Changing an antibody Fv against a DUF2188 domain-containing protein

The target, a DUF2188 domain-containing protein or one domain of it: MSIDRIVFTVTRHEGQWAVEQDGRYFAHSREKEEAKAAANRHARAAQDEGRACQVRVLGEHGFLNG

The starting antibody Fv: VH: QVQLQQWGAGLLKPSETLSLTCAVYGVSLSNSIYYWIRQPPGKGLEWIGEIVANGDAYYNPSLKSRVTISVDTSKNQFSLKLSSVTAADTAVYYCARSDDDTSDSDDEAFDIWGQGTMVTVSS VL: DIQMTQSPSSLSASVGDRVTITCRASQSVSSYLNWYQQKPGKAPKLLIYAASSLQSGVPSRFSGSGSGTDFTLTISSLQPEDFATYYCQQSGSTPYTFGQGTKLEIK

Co-folded model of the target and the binder:
């Protein structure tokens, strides 16, 4: 089940924000919002190709608006 | 309330390994970036490095060859090891965090600090 | 590494004075500049983040300004509890670095 879903995770890598997918890191940026935007662009591209995907963001996973 | 409490041995001989632990209360480790920072007596602050819950760590290049920062998510703790200590490593060591669970840009400001652990390396 | 230089290294002031402390970065840190207060025997306390944003629970007499390389912390009317050492810290680029500190003493 979960191995069919593409997961993009916005997290810290090498002192920057980056997008992680399957152990690979890309779109490194000082700005968290730039990494989030990159993750969303990749997720949208995958969805347009008919693939299930998910975006996770460090500190926002499981967080309810507070 | 989010709190950080730290512990570890405060007196070391040269060449030993410094080992400190920081426990996170009030929130899961997965919500933030965690740090170690040190301050030699009567001097300024030095950033040692950072870690997040997935184990990704990054270190100050000045210390990288001797530093390891680790997490234990089952205990909600993170730790510092500094090998081959000398008198120059005598300092108060702090754990800290930056809050990163909002939608706004982070500034990596250290909003919560542990109480500090004085580490003395005998000469 | 980005070097942070504070001025002055120490100063004496009286309760009620306006106090200004400056911090200069060796290269631009945009607005990624934080200020801390530290009293003897205690951990630093965050005052200002993002150059000018006041941390929750910090009195409004504290304010920060600047961007790029030049930053200022201002205490508009000094109180007895404000005598401490103040540090700036950049978070624009790792390794994060601190100024050398400014010790504020009672005159």
């Amino acid at each position: 089940m979960s191995i069919d879903r593409i997961v993009f995770t916005v997290t810290r890598h090498e002192g920057q924000w980056a997008v992680e997918q399957d152990g690979r890191y890309f779109a490194h940026s000082r700005e968290k919002e730039e990494a989030k935007a990159a993750a969303n662009r990749h997720a949208r591209a995958a969805q347009d190709e008919g693939r299930a995907c998910q975006v996770r963001v460090l500190g926002e996973h499981g967080f309810l608006n507070g | 309330q989010v709190q950080l409490q730290q512990w570890g041995a405060g007196l070391l001989k040269p060449s030993e390994t410094l080992s400190l632990t920081c426990a996170v209360y009030g929130v899961s480790l997965s919500n933030s970036i965690y740090y170690w920072i040190r301050q030699p007596p009567g001097k300024g602050l030095e950033w040692i490095g950072e870690i997040v819950a997935n184990g990704d760590a990054y270190y100050n290049p000045s210390l990288k060859s001797r530093v390891t920062i680790s997490v234990d998510t089952s205990k909600n703790q993170f730790s510092l090891k500094l090998s081959s200590v000398t008198a120059a490593d005598t300092a108060v060591y702090y754990c800290a965090r930056s809050d990163d669970d909002t939608s706004d840009s982070d500034d990596e400001a250290f909003d919560i600090w542990g109480q500090g652990t004085m580490v003395t390396v005998s000469s | 590494d980005i070097q942070m230089t504070q001025s002055p290294s120490s100063l004496s002031a009286s309760v009620g004075d306006r106090v200004t402390i400056t911090c200069r970065a060796s290269q631009s840190v945009s607005s990624y500049l934080n200020w801390y207060q530290q009293k003897p025997g205690k951990a630093p306390k965050l005052l200002i983040y993002a150059a000018s944003s006041l941390q929750s629970g910090v009195p409004s007499r504290f304010s920060g300004s600047g961007s790029g390389t030049d930053f200022t912390l201002t205490i508009s009317s000094l109180q007895p509890e404000d005598f401490a050492t103040y540090y700036c810290q950049q978070s624009g680029s790792t390794p994060y670095t601190f100024g050398q500190g400014t010790k504020l003493e009672i005159k």

Binder residues carry H: for the heavy chain or L: for the light chain, numbered sequentially along each rather than by an antibody scheme. Unprefixed residues belong to the target. All structures and effects on binding were computed, not measured.

The site included strand residues Arg12, His13, Trp17 and Tyr25, the Glu14–Gly15 turn, a charged stretch from Arg30 to Glu33, and the loop from Leu58 to His61. The starting heavy chain surrounded Arg12 and Trp17, while the light chain mainly met Arg30, Glu31 and Gly15.

Design 1. H:E108D: predicted binding deteriorated versus the starting design. In CDR-H3, H:Glu108 had formed salt bridges with Arg12 and Arg30, packed against Arg12 and hydrogen-bonded to Trp17. Aspartate keeps the charge but is one carbon shorter, which may have suited this version of the loop poorly. The variant's placement was too uncertain to tell.

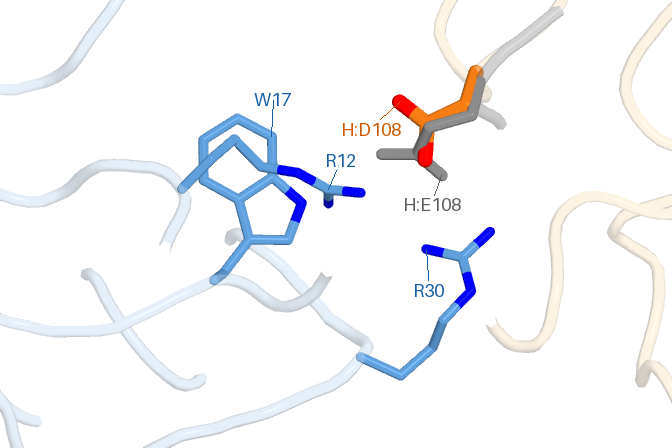
H:E108D overlaid on the earlier pose near Arg12, Trp17 and Arg30, with the old side chain gray, the new one orange and target residues blue. These views use one predicted model apiece and draw its polar contacts as dashes; some don't hold up in repeat predictions, and the text doesn't count them.

Design 2. Applied to the starting design, H:E108D, H:A109D and L:S53N were predicted to disfavor binding. Neither H:Ala109 nor L:Ser53 had held a steady target contact, and again no reliable pose emerged. The two additions did not rescue the shorter acid, and their own effects were unknown.

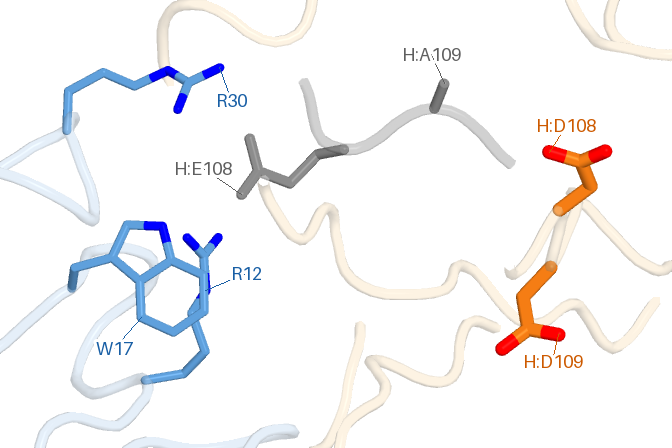
H:E108D and H:A109D overlaid on the earlier pose near Arg12, Trp17 and Arg30.

Design 3. The outcome of H:N31D was a predicted gain in binding, making this the best design so far. In CDR-H1, asparagine had brushed Gly59 and His61, whereas aspartate brushed only Gly59. Elsewhere, H:Asp100 stopped packing against Trp17 and Lys32. These contacts did not explain the gain.

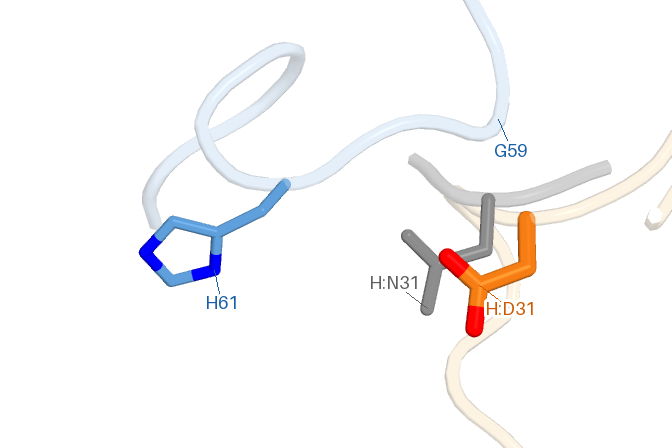
H:N31D beside Gly59 and His61.

Design 4. As for H:D101S, the binder ended up binding better in the model, and the change was kept. H:Asp101 in CDR-H3 had made no steady contact, but serine lay lightly against Gly59 and Glu60. H:Asp100 regained its packing on Trp17, and L:Ser91 gained a hydrogen bond to Arg30. Removing a negative charge may have let this acidic loop settle nearer Glu60.

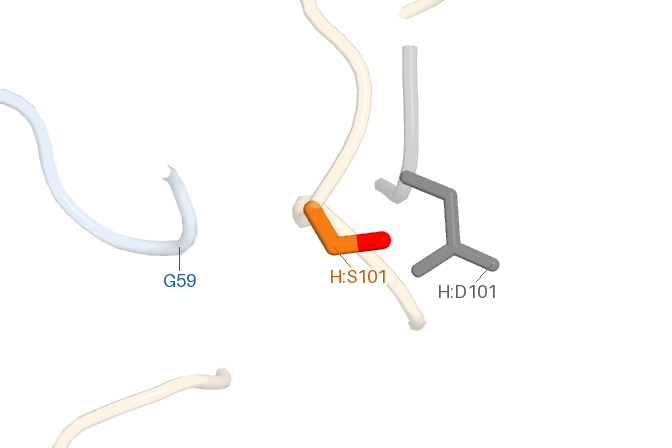
H:D101S beside Gly59.

Design 5. Following H:Y58N, the complex showed severely impaired predicted binding, so design 4 remained the best so far. The CDR-H2 tyrosine had rested on Glu14 and Gly15, and the variant found no dependable pose. Glycine leaves backbone exposed for a flat ring to cover, a job that a small amide probably could not do.

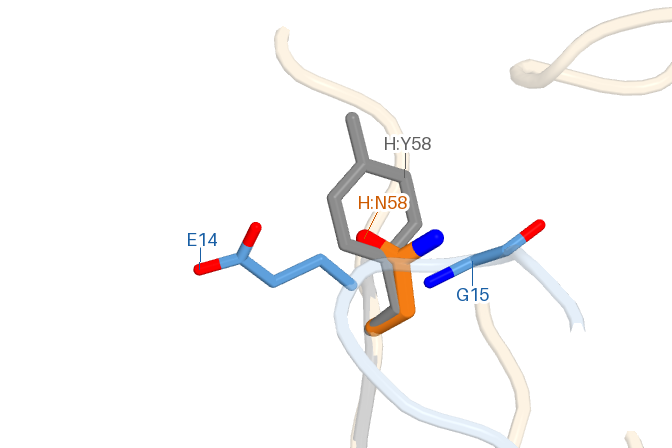
H:Y58N overlaid on the earlier pose near Glu14 and Gly15.

Design 6. H:I33T: modelled binding fell far below that of design 4. H:Ile33 in CDR-H1 had packed against Arg12 and Trp17, and with threonine the binder could not be placed reliably. Arginine's carbon stem and tryptophan's ring both offer nonpolar surface, which the smaller, more polar threonine presumably covered less well.

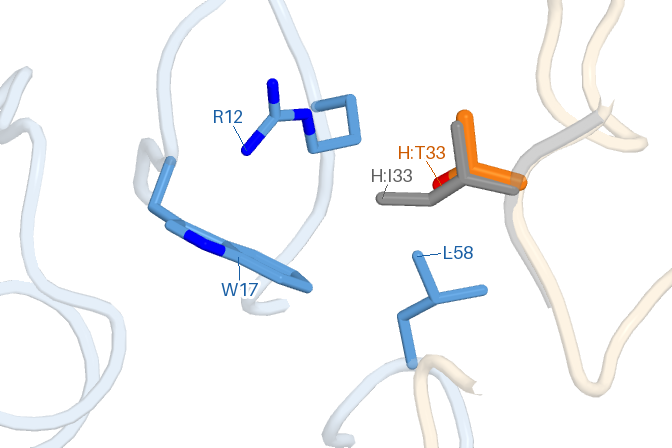
H:I33T overlaid on the earlier pose near Arg12, Trp17 and Leu58.

Design 7. Applied to design 4, H:Y58A, H:E108D and L:Q55E strongly disfavored predicted binding and left the pose uncertain. They removed the ring over Glu14 and Gly15, shortened the acid bridging Arg12 and Arg30, and altered a CDR-L2 residue with no steady contact. The loss echoed design 5, but could not be assigned to one change.

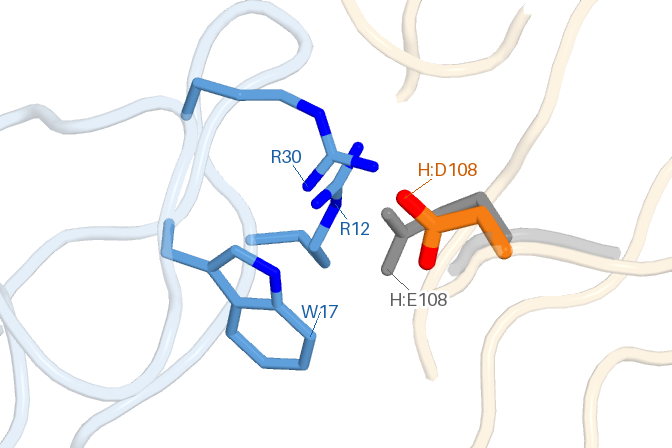
H:E108D overlaid on the earlier pose near Arg12, Trp17 and Arg30.

Design 8. The outcome of L:G92D was a computed gain in binding, and this became the best design so far. Both residues at this CDR-L3 position only grazed Arg30. L:Thr94 gained a hydrogen bond to the Gly15 backbone, while H:Glu108 lost its packing on Arg12 and L:Ser91 its hydrogen bond to Arg30. A negative charge near Arg30 may have helped, although no new salt bridge appeared.

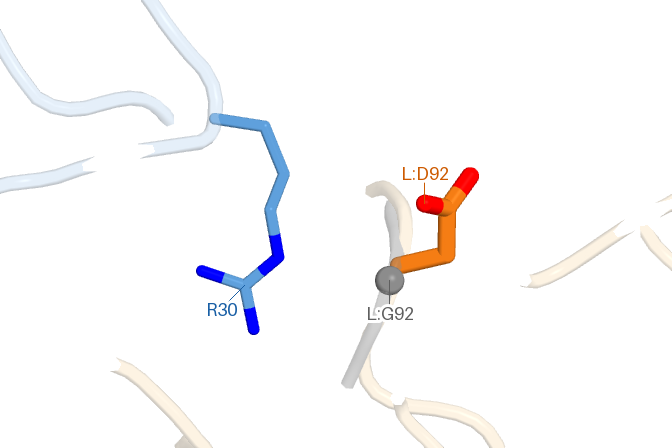
L:G92D beside Arg30.

Design 9. As for H:S30K, H:V52D and H:D56Q, the binder was predicted to bind far worse than design 8, with no trustworthy pose. H:Ser30 had skimmed Leu58 and Gly59, H:Val52 had packed against Arg12 and Leu58, and H:Asp56 against His13. Burying a charge in place of valine was one plausible cost, since it means shedding bound water, but the changes were not separated.

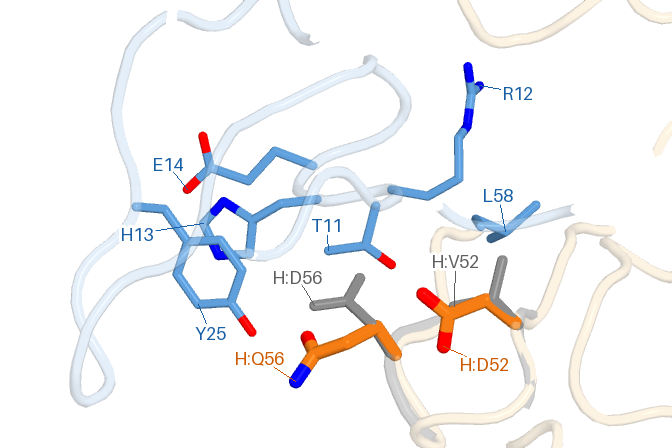
H:V52D and H:D56Q overlaid on the earlier pose near Thr11, Arg12, His13, Glu14, Tyr25 and Leu58.

Design 10. Following H:D106E, H:D107L and L:Y32W, the modelled complex showed impaired binding versus design 8. Though close to the like-charged Glu31, H:Asp106 had packed on Lys32 and hydrogen-bonded to its backbone. Glutamate merely brushed Arg30, as did both residues at H:107. Tryptophan at L:32 still packed on Arg30 and Glu31 but lost tyrosine's hydrogen bond to Glu31. Together these losses may have outweighed a hydrogen bond gained between H:Glu108 and Trp17.

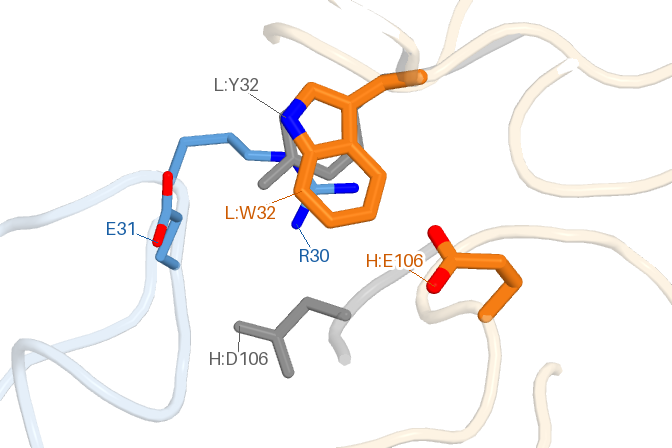
H:D106E and L:Y32W near Arg30 and Glu31, with the old binder overlaid on the new pose.

Design 11. H:E108G: predicted binding held about steady, and design 8 stayed the best so far. Glycine gave up the salt bridge to Arg30, and H:Asp106 stopped packing on Lys32. However, H:Asp107 now packed against Trp17 and hydrogen-bonded to it, and also bonded to Arg30 through its own backbone. The neighboring acid apparently compensated, so glutamate at H:108 was not indispensable.

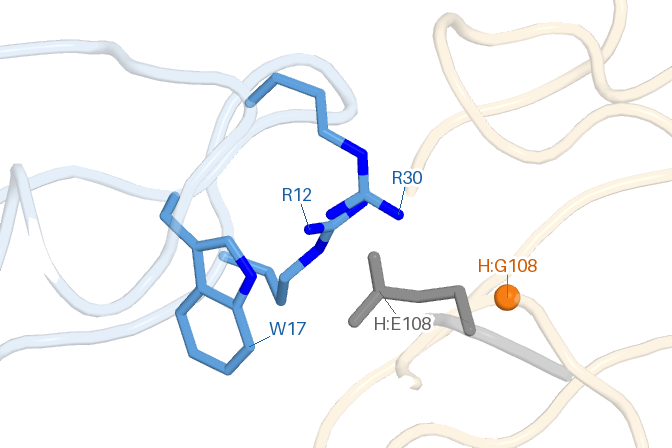
H:E108G beside Arg12, Trp17 and Arg30.

Design 12. Applied to design 8, H:D31K, H:N54H and H:S101L were expected to disfavor binding strongly. Lysine and leucine only grazed Gly59, while histidine traded a light touch on Thr11 for packing against Phe63. Meanwhile H:Val52 lost its packing on Leu58, and H:Asp100 lost both its packing on Trp17 and its backbone hydrogen bond to Lys32. The three larger side chains may jointly have displaced their neighbors.

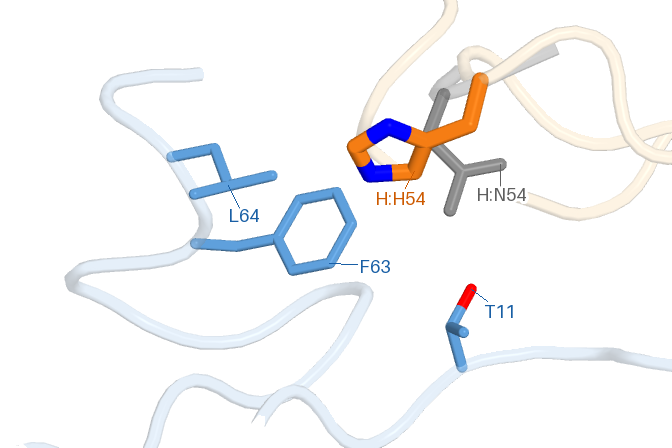
H:N54H beside Thr11, Phe63 and Leu64.

Design 13. The outcome of H:D56H was a large predicted loss of binding against design 8. The CDR-H2 aspartate had packed against His13, and the variant had no well-defined pose. A bulky ring may have fitted poorly at this strand edge, or the lost charge may have mattered.

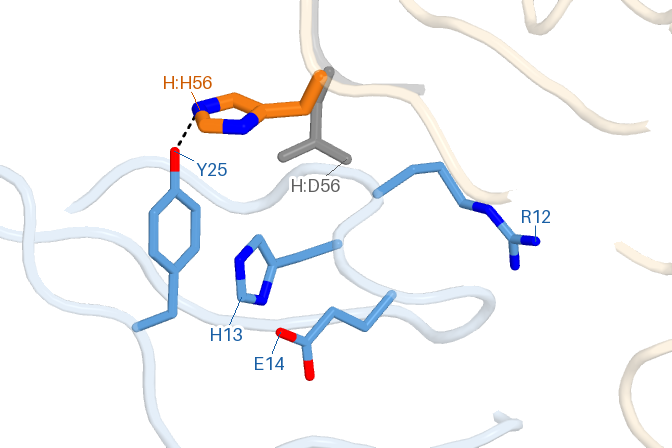
H:D56H overlaid on the earlier pose near Arg12, His13, Glu14 and Tyr25.

Design 14. As for H:V52N, the binder ended up far worse than design 8 in computed binding, and its placement was unreliable. Valine had packed against Arg12 and Leu58. Asparagine is similar in size but polar, so this result, consistent with design 9, suggested a need for nonpolar surface here.

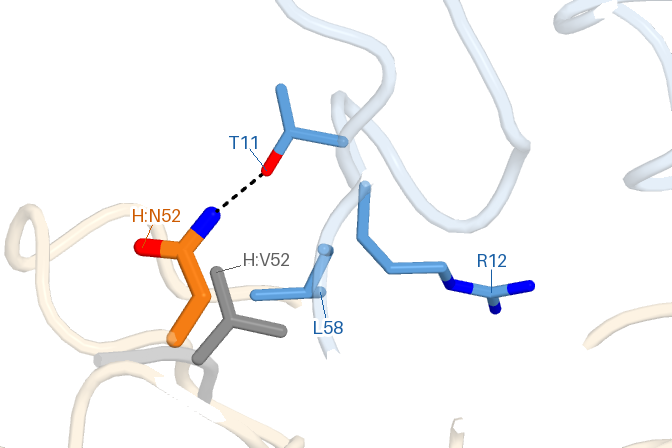
H:V52N overlaid on the earlier pose near Thr11, Arg12 and Leu58.

Design 15. Following H:D107T, H:E108D and L:S30R, the complex showed improved predicted binding and replaced design 8 as the best so far. Threonine brushed Arg30 as aspartate had. H:Asp108 formed salt bridges with both Arg12 and Arg30, where glutamate had by then bridged only Arg30. In CDR-L1, L:Arg30 paired with Glu31, whereas serine had made no steady contact. H:Asp106 gained a hydrogen bond to Trp17, and L:Thr94 lost its bond to the Gly15 backbone. Better charge pairing probably helped, though no single change could be credited. Since H:E108D had also appeared in three losing designs, its effect seemed to depend on its surroundings.

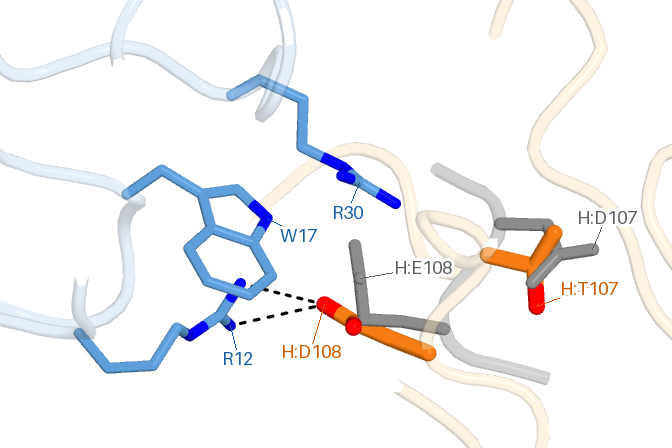
H:E108D and H:D107T beside Arg12, Trp17 and Arg30.

Design 16. H:D56N, L:R30K and L:D92E: predicted binding held about steady versus design 15, and the changes were not kept. Asparagine exchanged packing on His13 for hydrogen bonds to Tyr25 and the Arg12 backbone. Lysine preserved the salt bridge to Glu31, glutamate preserved the backbone hydrogen bond from L:92 to Arg30, and H:Asp106 gained packing on Trp17. Tolerance of asparagine here hinted that size mattered more than charge at H:56.

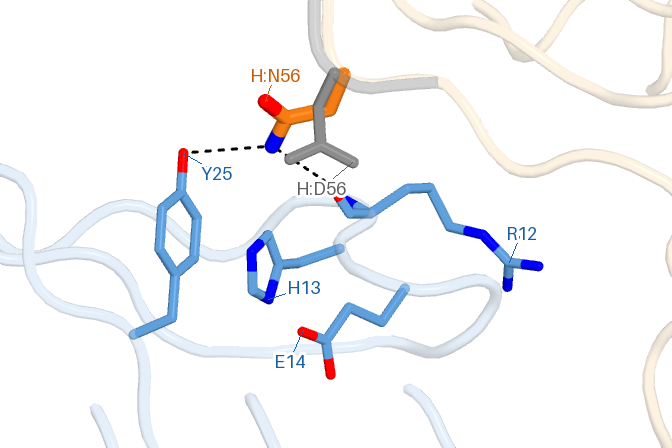
H:D56N beside Arg12, His13, Glu14 and Tyr25.

The best design overall was design 15, carrying H:N31D, H:D101S, H:D107T, H:E108D, L:S30R and L:G92D. It had a confidently modelled interface and was predicted to bind far better than the start.

Its sequence: VH: QVQLQQWGAGLLKPSETLSLTCAVYGVSLSDSIYYWIRQPPGKGLEWIGEIVANGDAYYNPSLKSRVTISVDTSKNQFSLKLSSVTAADTAVYYCARSDDSTSDSDTDAFDIWGQGTMVTVSS VL: DIQMTQSPSSLSASVGDRVTITCRASQSVRSYLNWYQQKPGKAPKLLIYAASSLQSGVPSRFSGSGSGTDFTLTISSLQPEDFATYYCQQSDSTPYTFGQGTKLEIK

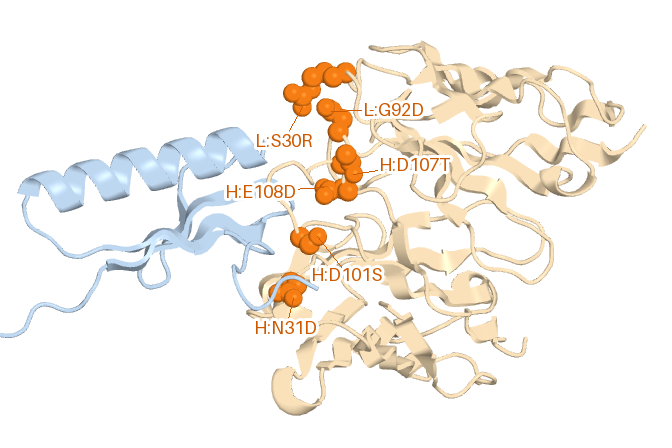
The whole final complex, with the target pale blue, the binder pale orange and side chains that differ from the start as orange spheres.

For this target, the predictions favored nonpolar side chains at H:33 and H:52, packing on Arg12, Trp17 and Leu58, and a tyrosine ring at H:58 over Glu14 and Gly15. Polar replacements at the first two positions, small ones at H:58 and histidine at H:56 were the clearest things to avoid. A compact aspartate or asparagine suited H:56.

Around that core, the favored designs matched the target's charges. H:Glu50 and H:Asp108 met Arg12, H:Asp106 and H:Asp108 met Arg30, and arginine or lysine at L:30 met Glu31, which L:Tyr32 also hydrogen-bonded. At the margins, the predictions favored aspartate at H:31, serine at H:101 and an acid at L:92, for less certain reasons. The acids of CDR-H3 appeared to share their work, so a change there was best judged together with its neighbors.